The target is a polymer-forming cytoskeletal protein from Chloroflexota.

Target sequence: MEYSAFRQPYQRSRGVFGGNKRPPIEKIETIIGPNTTFNGYLKCDGSVRIDGVCEGGRIETVGNIIVSESAMVAADLVARNVSVSGAVSGRIYASGRLEILSTGRVWGDVEVGSFLLDEEGYFRGQMIMKEEPPKPPQLARNERLSTENFSLER

Starting minibinder sequence: MTEYERMMDLRNERFREAYERAKERNGGRPLSFGYSIDPSFPTPEVPEEFREVFEDYRAFRRSQ

Predicted structure:
């Protein structure tokens, strides 16, 4: 059996499932790779994933910042939502939610709309909760999230 | 809306209420605290108002 026969997958229609419905600000625009050291000012409209090292400066987006488990960030982060699985030492400004996951470690001052901290996560610093951002209509939000039941219970 | 999403929305509202109580008790100043289950990372005490919300979230996670 040759694996090359699977390179003509008339049964693989990834583009057909509408993977292009994501808003531009949630799309990952920038990845700081695991073998990268960055120090500077980064601004983009899309989301940022950090897998490597930030030694200073500021990363700013209107989208989300994802700090993966391999990342070590000594910088300021400005985003809508910030998800931390690695280490962050700096100021975090999240107009939406800051999530510190089970491997996440955060030292510094945070200004957030909401805050989630997994049991094994770490935080130390000052916290300010901002005014809650405007919510979309409840009915429209529910319709957009109607498919999630398959992923959690089955 | 899933049960998970409903519980997370409720948890976020309860956390905000706890934050407002803790902030008022702290004279309106930013809350300074730490959280860790690892004893090798000594941290300042978590505000009392947050303890119940953190414990309820843990219990919810265990029930999943």
């Amino acid at each position: 059996m040759e694996y090359s026969a699977f390179r003509q997958p008339y049964q693989r229609s990834r583009g057909v499932f509408g993977g292009n419905k994501r808003p531009p600000i949630e799309k990952i625009e920038t990845i700081i790779g695991p073998n990268t050291t960055f120090n500077g000012y980064l601004k983009c409209d899309g989301s940022v994933r950090i897998d490597g090292v930030c030694e200073g400066g500021r990363i700013e987006t209107v989208g989300n910042i994802i700090v993966s488990e391999s990342a070590m960030v000594a910088a300021d982060l400005v985003a809508r939502n910030v998800s931390v699985s690695g280490a962050v030492s700096g100021r975090i400004y999240a107009s939406g939610r800051l999530e510190i996951l089970s491997t996440g470690r955060v030292w510094g001052d945070v200004e957030v709309g909401s805050f989630l901290l997994d049991e094994e996560g770490y935080f130390r610093g000052q916290m300010i909760m901002k005014e809650e951002p405007p919510k979309p209509p409840q009915l429209a939000r529910n319709e957009r999230l109607s498919t999630e039941n398959f992923s959690l219970e089955r | 809306m899933t049960e998970y999403e409903r519980m997370m929305d409720l948890r976020n509202e309860r956390f905000r209420e706890a934050y407002e109580r803790a902030k008022e008790r702290n004279g309106g100043r930013p809350l300074s605290f730490g959280y860790s289950i690892d004893p090798s990372f000594p941290t300042p005490e978590v505000p009392e108002e947050f303890r119940e919300v953190f414990e309820d979230y843990r219990a919810f996670r265990r029930s999943q």

All structures and binding outcomes described here are computed predictions, not measurements.

Trial 1 makes the changes Y4→R/Y19→N in the binder's first helix. Y4 has no lasting target contact, while Y19 lies against target M127, I128 and M129 and hydrogen-bonds to the M129 backbone. The pair is predicted to disfavor binding. The variant cannot be placed reliably on the target. Loss of the aromatic ring at position 19 is a plausible cause, though neither change is tested alone.

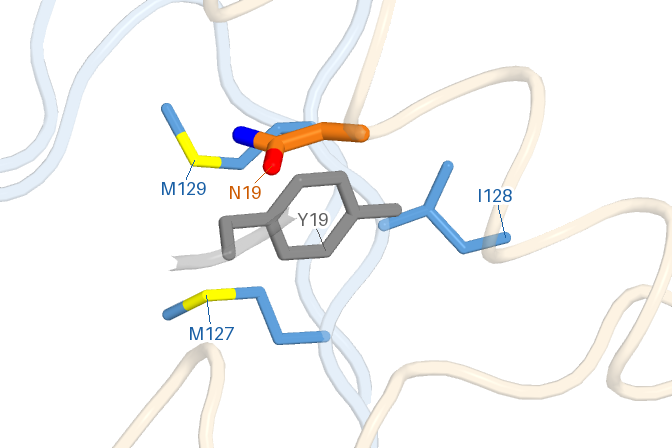
Y19→N is overlaid on the earlier pose, with the old side chain in gray, the new one in orange and target M127, I128 and M129 in blue. Each close-up shows one of several predicted models, with close polar atoms joined by dashes; the text counts only contacts that most of the models share.

Trial 2 applies D38→N to a binder loop residue with no steady partner on the target. As a result, predicted affinity decreases. No well-defined complex emerges, and the contacts do not explain the loss.

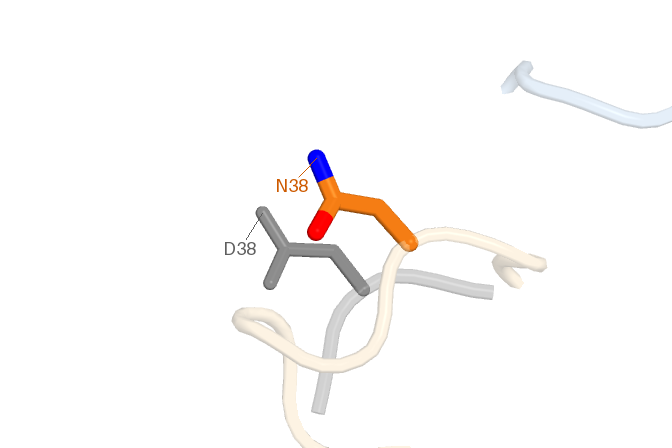
D38→N is overlaid on the earlier pose, with no target residue close enough to draw.

Trial 3 tests F33→V/R61→P. F33, in the binder's strand, contacts target F123 and M127 and pairs its backbone with G125. R61, in the second helix, forms a salt bridge with target D118. Given these changes, binding is expected to be diminished. The bound arrangement becomes uncertain. Valine may cover too little hydrophobic surface, and proline removes the charge and may distort the helix.

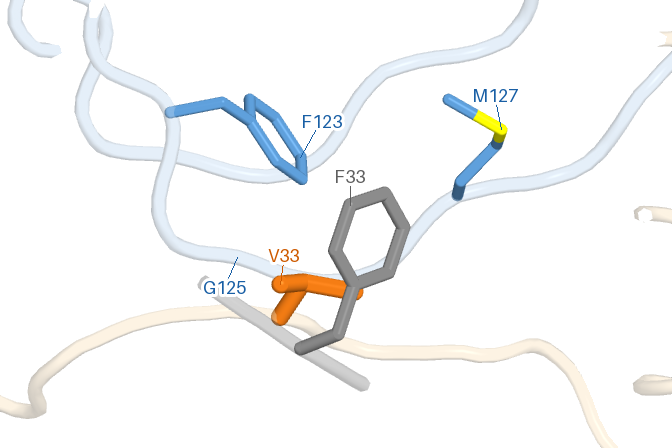
F33→V is overlaid on the earlier pose beside target F123, G125 and M127.

Trial 4 introduces N12→D/F41→Y. N12, in the first helix, rests against target S114, and F41, in a loop, against target Y122. Relative to the starting design, the pair makes the modelled interaction much stronger. D12 retains the S114 contact and adds a hydrogen bond to it and a salt bridge with target R97, while Y41 stays against Y122. The binder shifts, bringing its F33 onto target F115 and its F50 onto target M127, and its Y57 loses a hydrogen bond to target D118. The new charge pairing may contribute, but neither change can be credited separately. Both enter the working design.

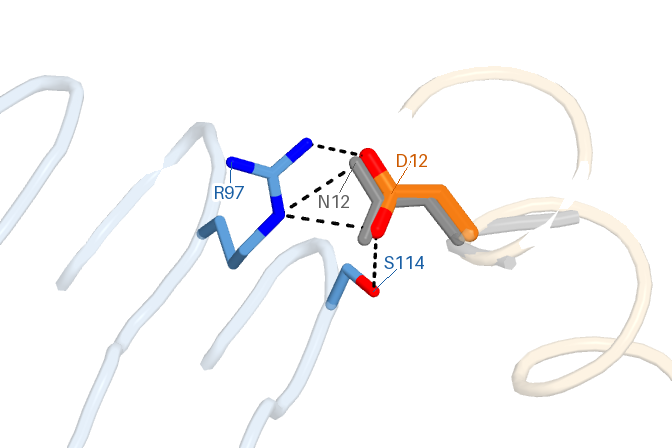
N12→D is shown with target R97 and S114, the old binder overlaid on the new pose.

Trial 5 tests D12→K/T43→P. Binder D12 engages target R97 and S114, and loop residue T43 touches target Y122. These changes within the binding region are predicted to strongly disfavor binding. No dependable pose is found. Lysine may be repelled by R97, and proline may also reshape the loop.

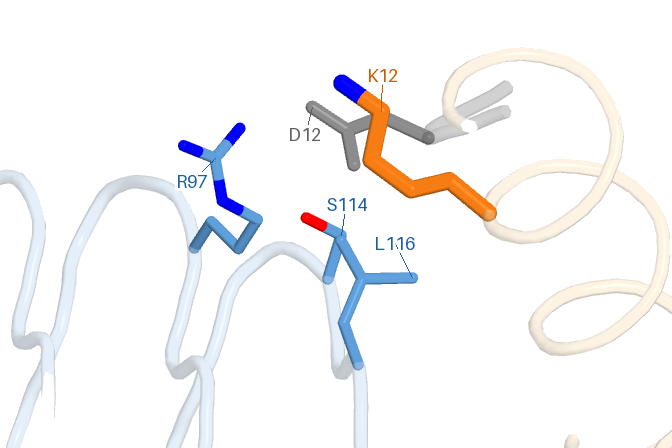
D12→K is shown with target R97, S114 and L116.

Trial 6 makes the change G34→L in the binder's strand, where glycine only grazes target F123 and R124. As a result, computed affinity falls sharply. L34 contacts target Y122 and R124, but the binder shifts, separating its D12 from target S114 and its F33 from target F115, although Y57 regains its hydrogen bond to target D118. The added bulk probably disturbs the seating of the strand.

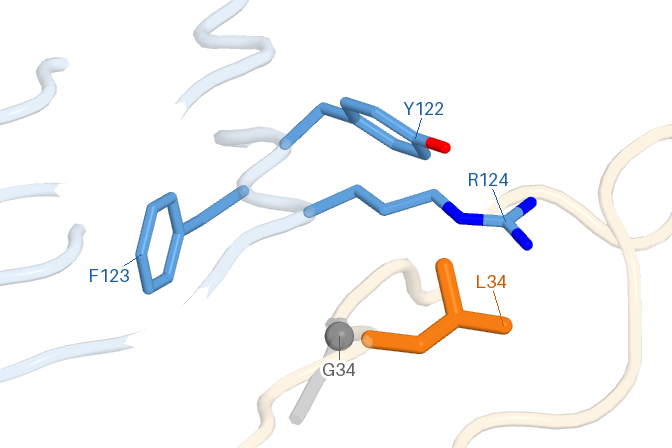
G34→L is shown with target Y122, F123 and R124.

Trial 7 applies I37→L to a binder loop residue lying against target E119 and E120. Given this change, binding is expected to be greatly diminished. L37 touches the same glutamates in a shifted pose, so the contacts alone do not account for the loss. The β-branched shape of isoleucine may help set the loop's conformation.

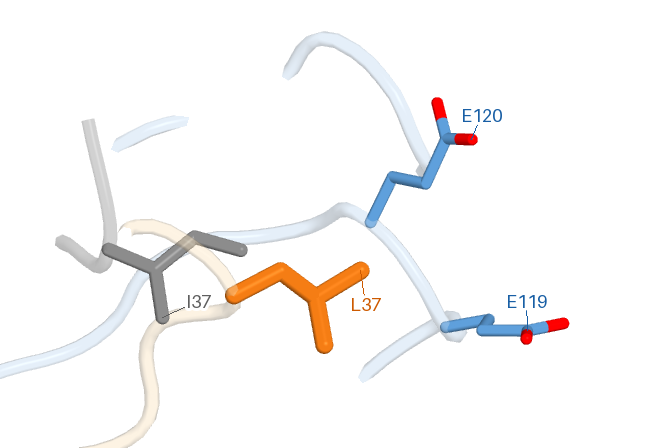
I37→L is shown with target E119 and E120.

Trial 8 introduces R6→M in the first helix, at a position without persistent target contact. Relative to the working design, the change makes the predicted interaction much weaker. The binder's placement becomes uncertain, and no lost contact explains why.

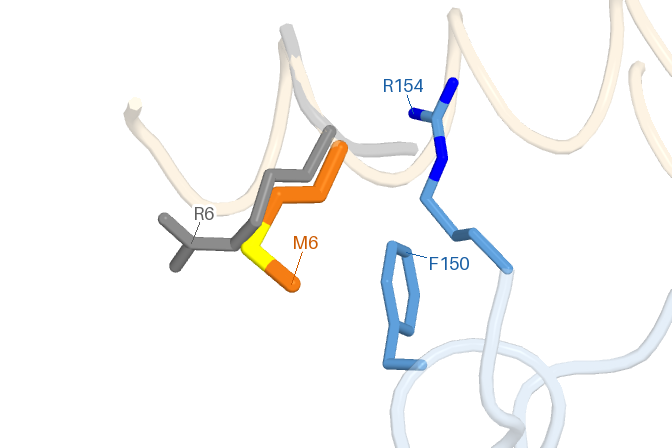
R6→M is overlaid on the earlier pose with target F150 and R154.

Trial 9 tests F50→L in the second helix, where F50 touches target M127. This change is predicted to favor binding. L50 has no steady target contact, and the pose shifts. Binder Y19 moves its hydrogen bond from the backbone of target M129 to that of M127, binder F33 leaves target F115, and binder Y35 loses a hydrogen bond to the target E119 backbone. The smaller side chain may let the binder settle better, though the contacts offer no clear explanation. L50 is carried forward.

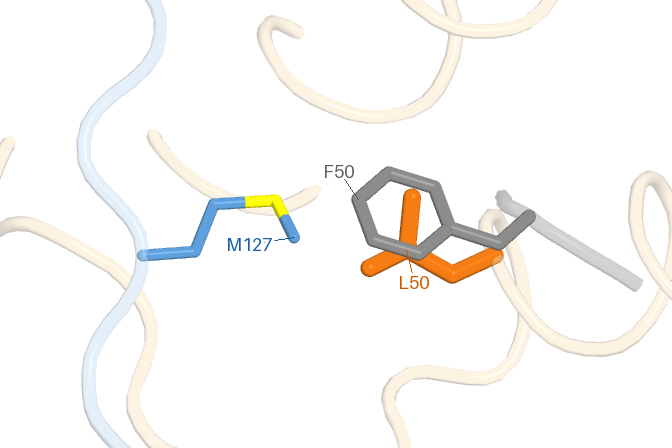
F50→L is shown with target M127.

Trial 10 makes the changes F33→T/Y35→F in the binder's strand. F33 lies against target F123 and M127, and Y35 against target L117, while their backbones pair with target G125 and F123, respectively. As a result of the pair, predicted affinity drops steeply. The binder adopts a different pose, with F35 against target D76 and T33 lacking a stable partner. As with valine in trial 3, a smaller residue at position 33 may fail to anchor the strand, but both trials include a second change.

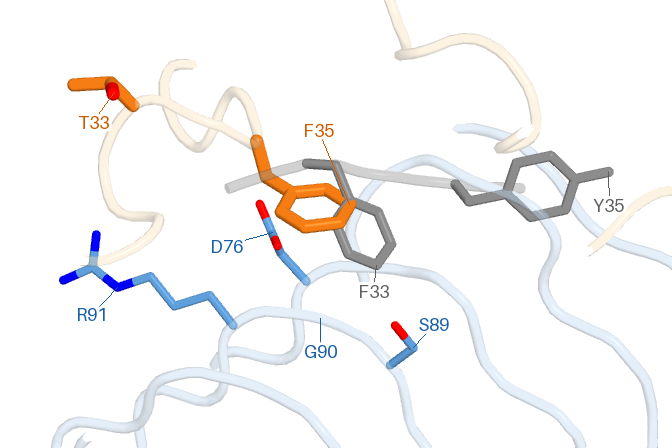
F33→T/Y35→F is shown with target D76, S89, G90 and R91, the old binder overlaid on the new pose.

Trial 11 applies S32→G to a binder strand residue that contacts target Q126. Given this change, much poorer binding is expected. The pose shifts, and G32 only brushes target R91. Glycine removes the side chain and has a low strand propensity, which could loosen the backbone pairing on either side.

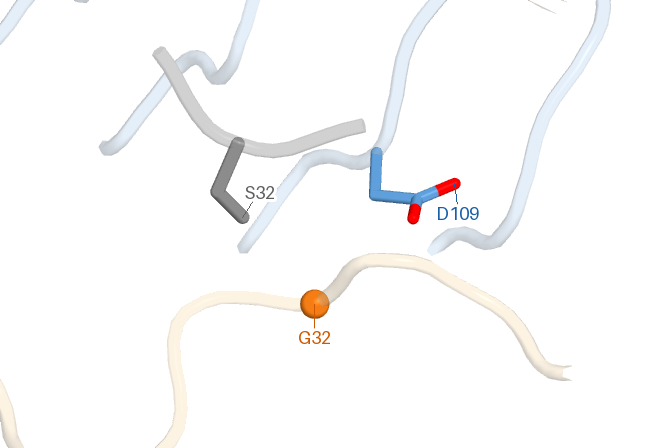
S32→G is shown with target D109, the old binder overlaid on the new pose.

Trial 12 introduces P30→W/L31→S where the binder's loop enters its strand. P30 rests on target Q126 and I128, and L31 pairs its backbone with target M127. Relative to the working design, the pair makes the modelled interaction far weaker. No reliable complex is obtained. Tryptophan may crowd the site or give up the rigidity of proline, while serine may deprive the strand of hydrophobic support.

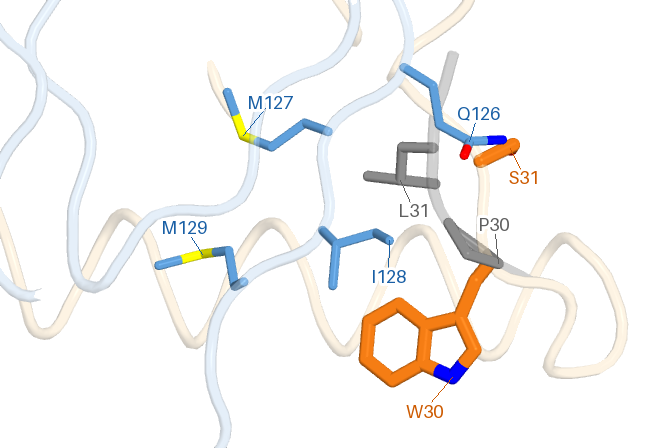
P30→W/L31→S is overlaid on the earlier pose beside target Q126, M127, I128 and M129.

Trial 13 tests Y41→R. In the working design, this loop tyrosine lies against target R105 and Y122 and hydrogen-bonds to R105. The change is predicted to heavily disfavor binding. R41 makes no lasting target contact, probably because it lacks the ring and brings a like charge toward R105.

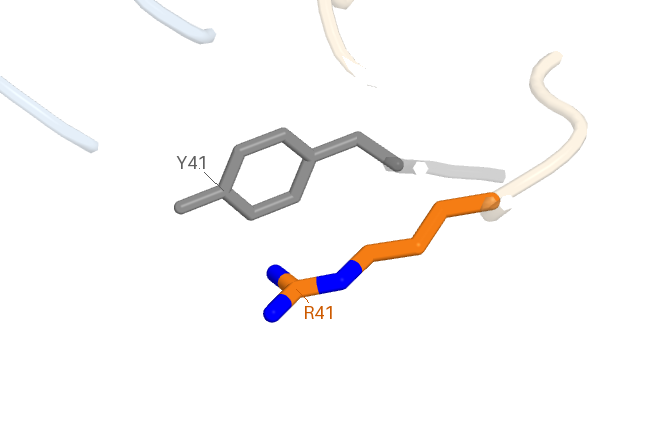
Y41→R is shown with the old binder overlaid on the new pose and no target residue close enough to draw.

Trial 14 makes the changes Y19→M/P30→F. Binder Y19 contacts target M127 and M129 and hydrogen-bonds to the M127 backbone, while binder P30 contacts target Q126 and I128. As a result of the pair, computed affinity decreases greatly. Both new side chains keep these neighbors in a shifted pose, but the hydrogen bond is gone. The missing hydroxyl, a more flexible loop or both could be responsible.

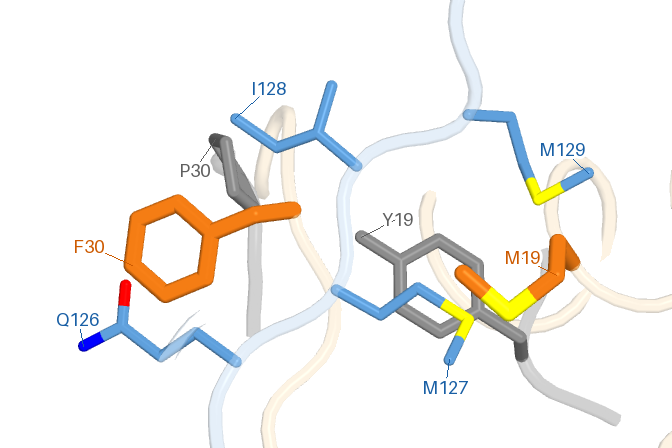
Y19→M/P30→F is shown with target Q126, M127, I128 and M129.

Trial 15 applies L31→Q/R61→H. Binder L31 shares a backbone hydrogen bond with target M127, and binder R61 a salt bridge with target D118. Given these changes, binding is expected to be severely diminished. The variant has no trustworthy pose. Histidine, shorter and mostly neutral, probably replaces arginine poorly, and a polar residue at position 31 may also unsettle the strand.

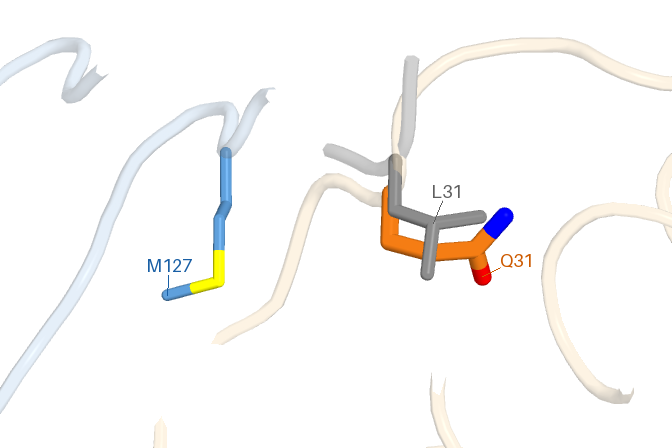
L31→Q is shown with target M127.

Trial 16 introduces F54→P in the second helix, where F54 sits against target F115 and L117. Relative to the working design, the change makes the predicted interaction much weaker. The bound geometry is left unresolved. Proline likely both removes hydrophobic packing and disrupts the helix that presents binder Y57, R58 and R61.

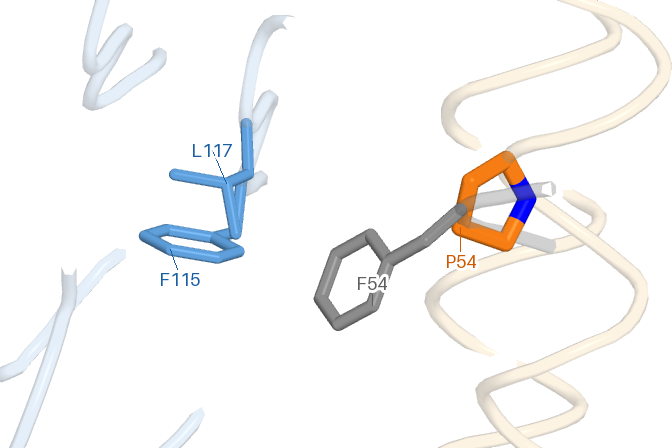
F54→P is overlaid on the earlier pose beside target F115 and L117.

Trial 17 tests D12→Y/D38→N. Binder D12 forms a salt bridge with target R97 and touches S114, while binder D38 has no steady contact. Together the changes are predicted to favor binding. Y12 spreads over target R97, S114, F115 and L116, and its backbone hydrogen-bonds to S114, whereas N38 only skims target E120. In the shifted pose, binder D9 takes over the salt bridge with R97, binder R16 meets S114, and binder S36 hydrogen-bonds to the E120 backbone. Binder R11 loses its hydrogen bond to the F115 backbone. Broader packing with the charge pairing preserved may explain the gain. D38→N alone is unfavorable in trial 2, but on a different background, so its role here is unresolved. Both changes are kept.

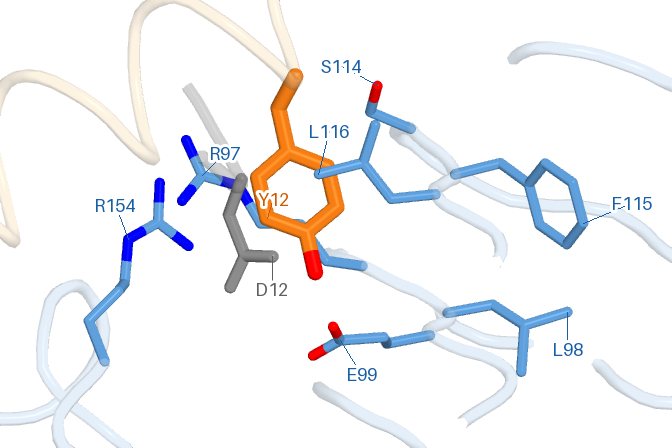
D12→Y is shown with target R97, L98, E99, S114, F115, L116 and R154.

The best design overall is that of trial 17. It differs from the start by N12→Y/D38→N/F41→Y/F50→L and is predicted to bind far better, with a confidently modelled interface.

Final sequence: MTEYERMMDLRYERFREAYERAKERNGGRPLSFGYSINPSYPTPEVPEELREVFEDYRAFRRSQ

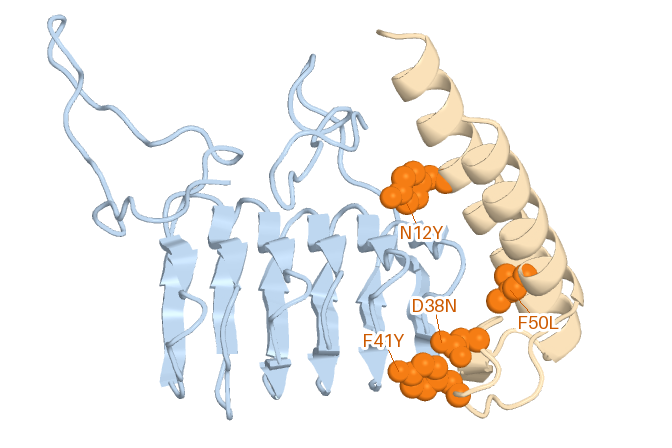
The final complex is shown with the target in pale blue, the binder in pale orange and side chains that differ from the start as orange spheres.

Against this target, the predictions favor a binder strand whose L31, F33 and Y35 pair with the backbone of target M127, G125 and F123. Around it, aromatic side chains at binder positions 15, 19, 33, 35 and 54 cover target F115, L117, F123, M127 and M129. Tyrosine suits binder positions 19 and 41, where it both packs and hydrogen-bonds, and position 12, where it packs broadly. Complementary charges flank this core: an acidic binder residue at 9 or 12 for target R97, and arginines at 61 and 62 for target D118 and E119.

The predictions also favor keeping binder R6, S32, G34 and I37, and leucine over phenylalanine at 50. They argue against arginine at 41 and proline at 54. Less certainly, because the evidence comes from paired changes, they disfavor lysine at 12, large aromatics at 30, polar residues at 31, small residues at 33, and replacement of Y19 or R61.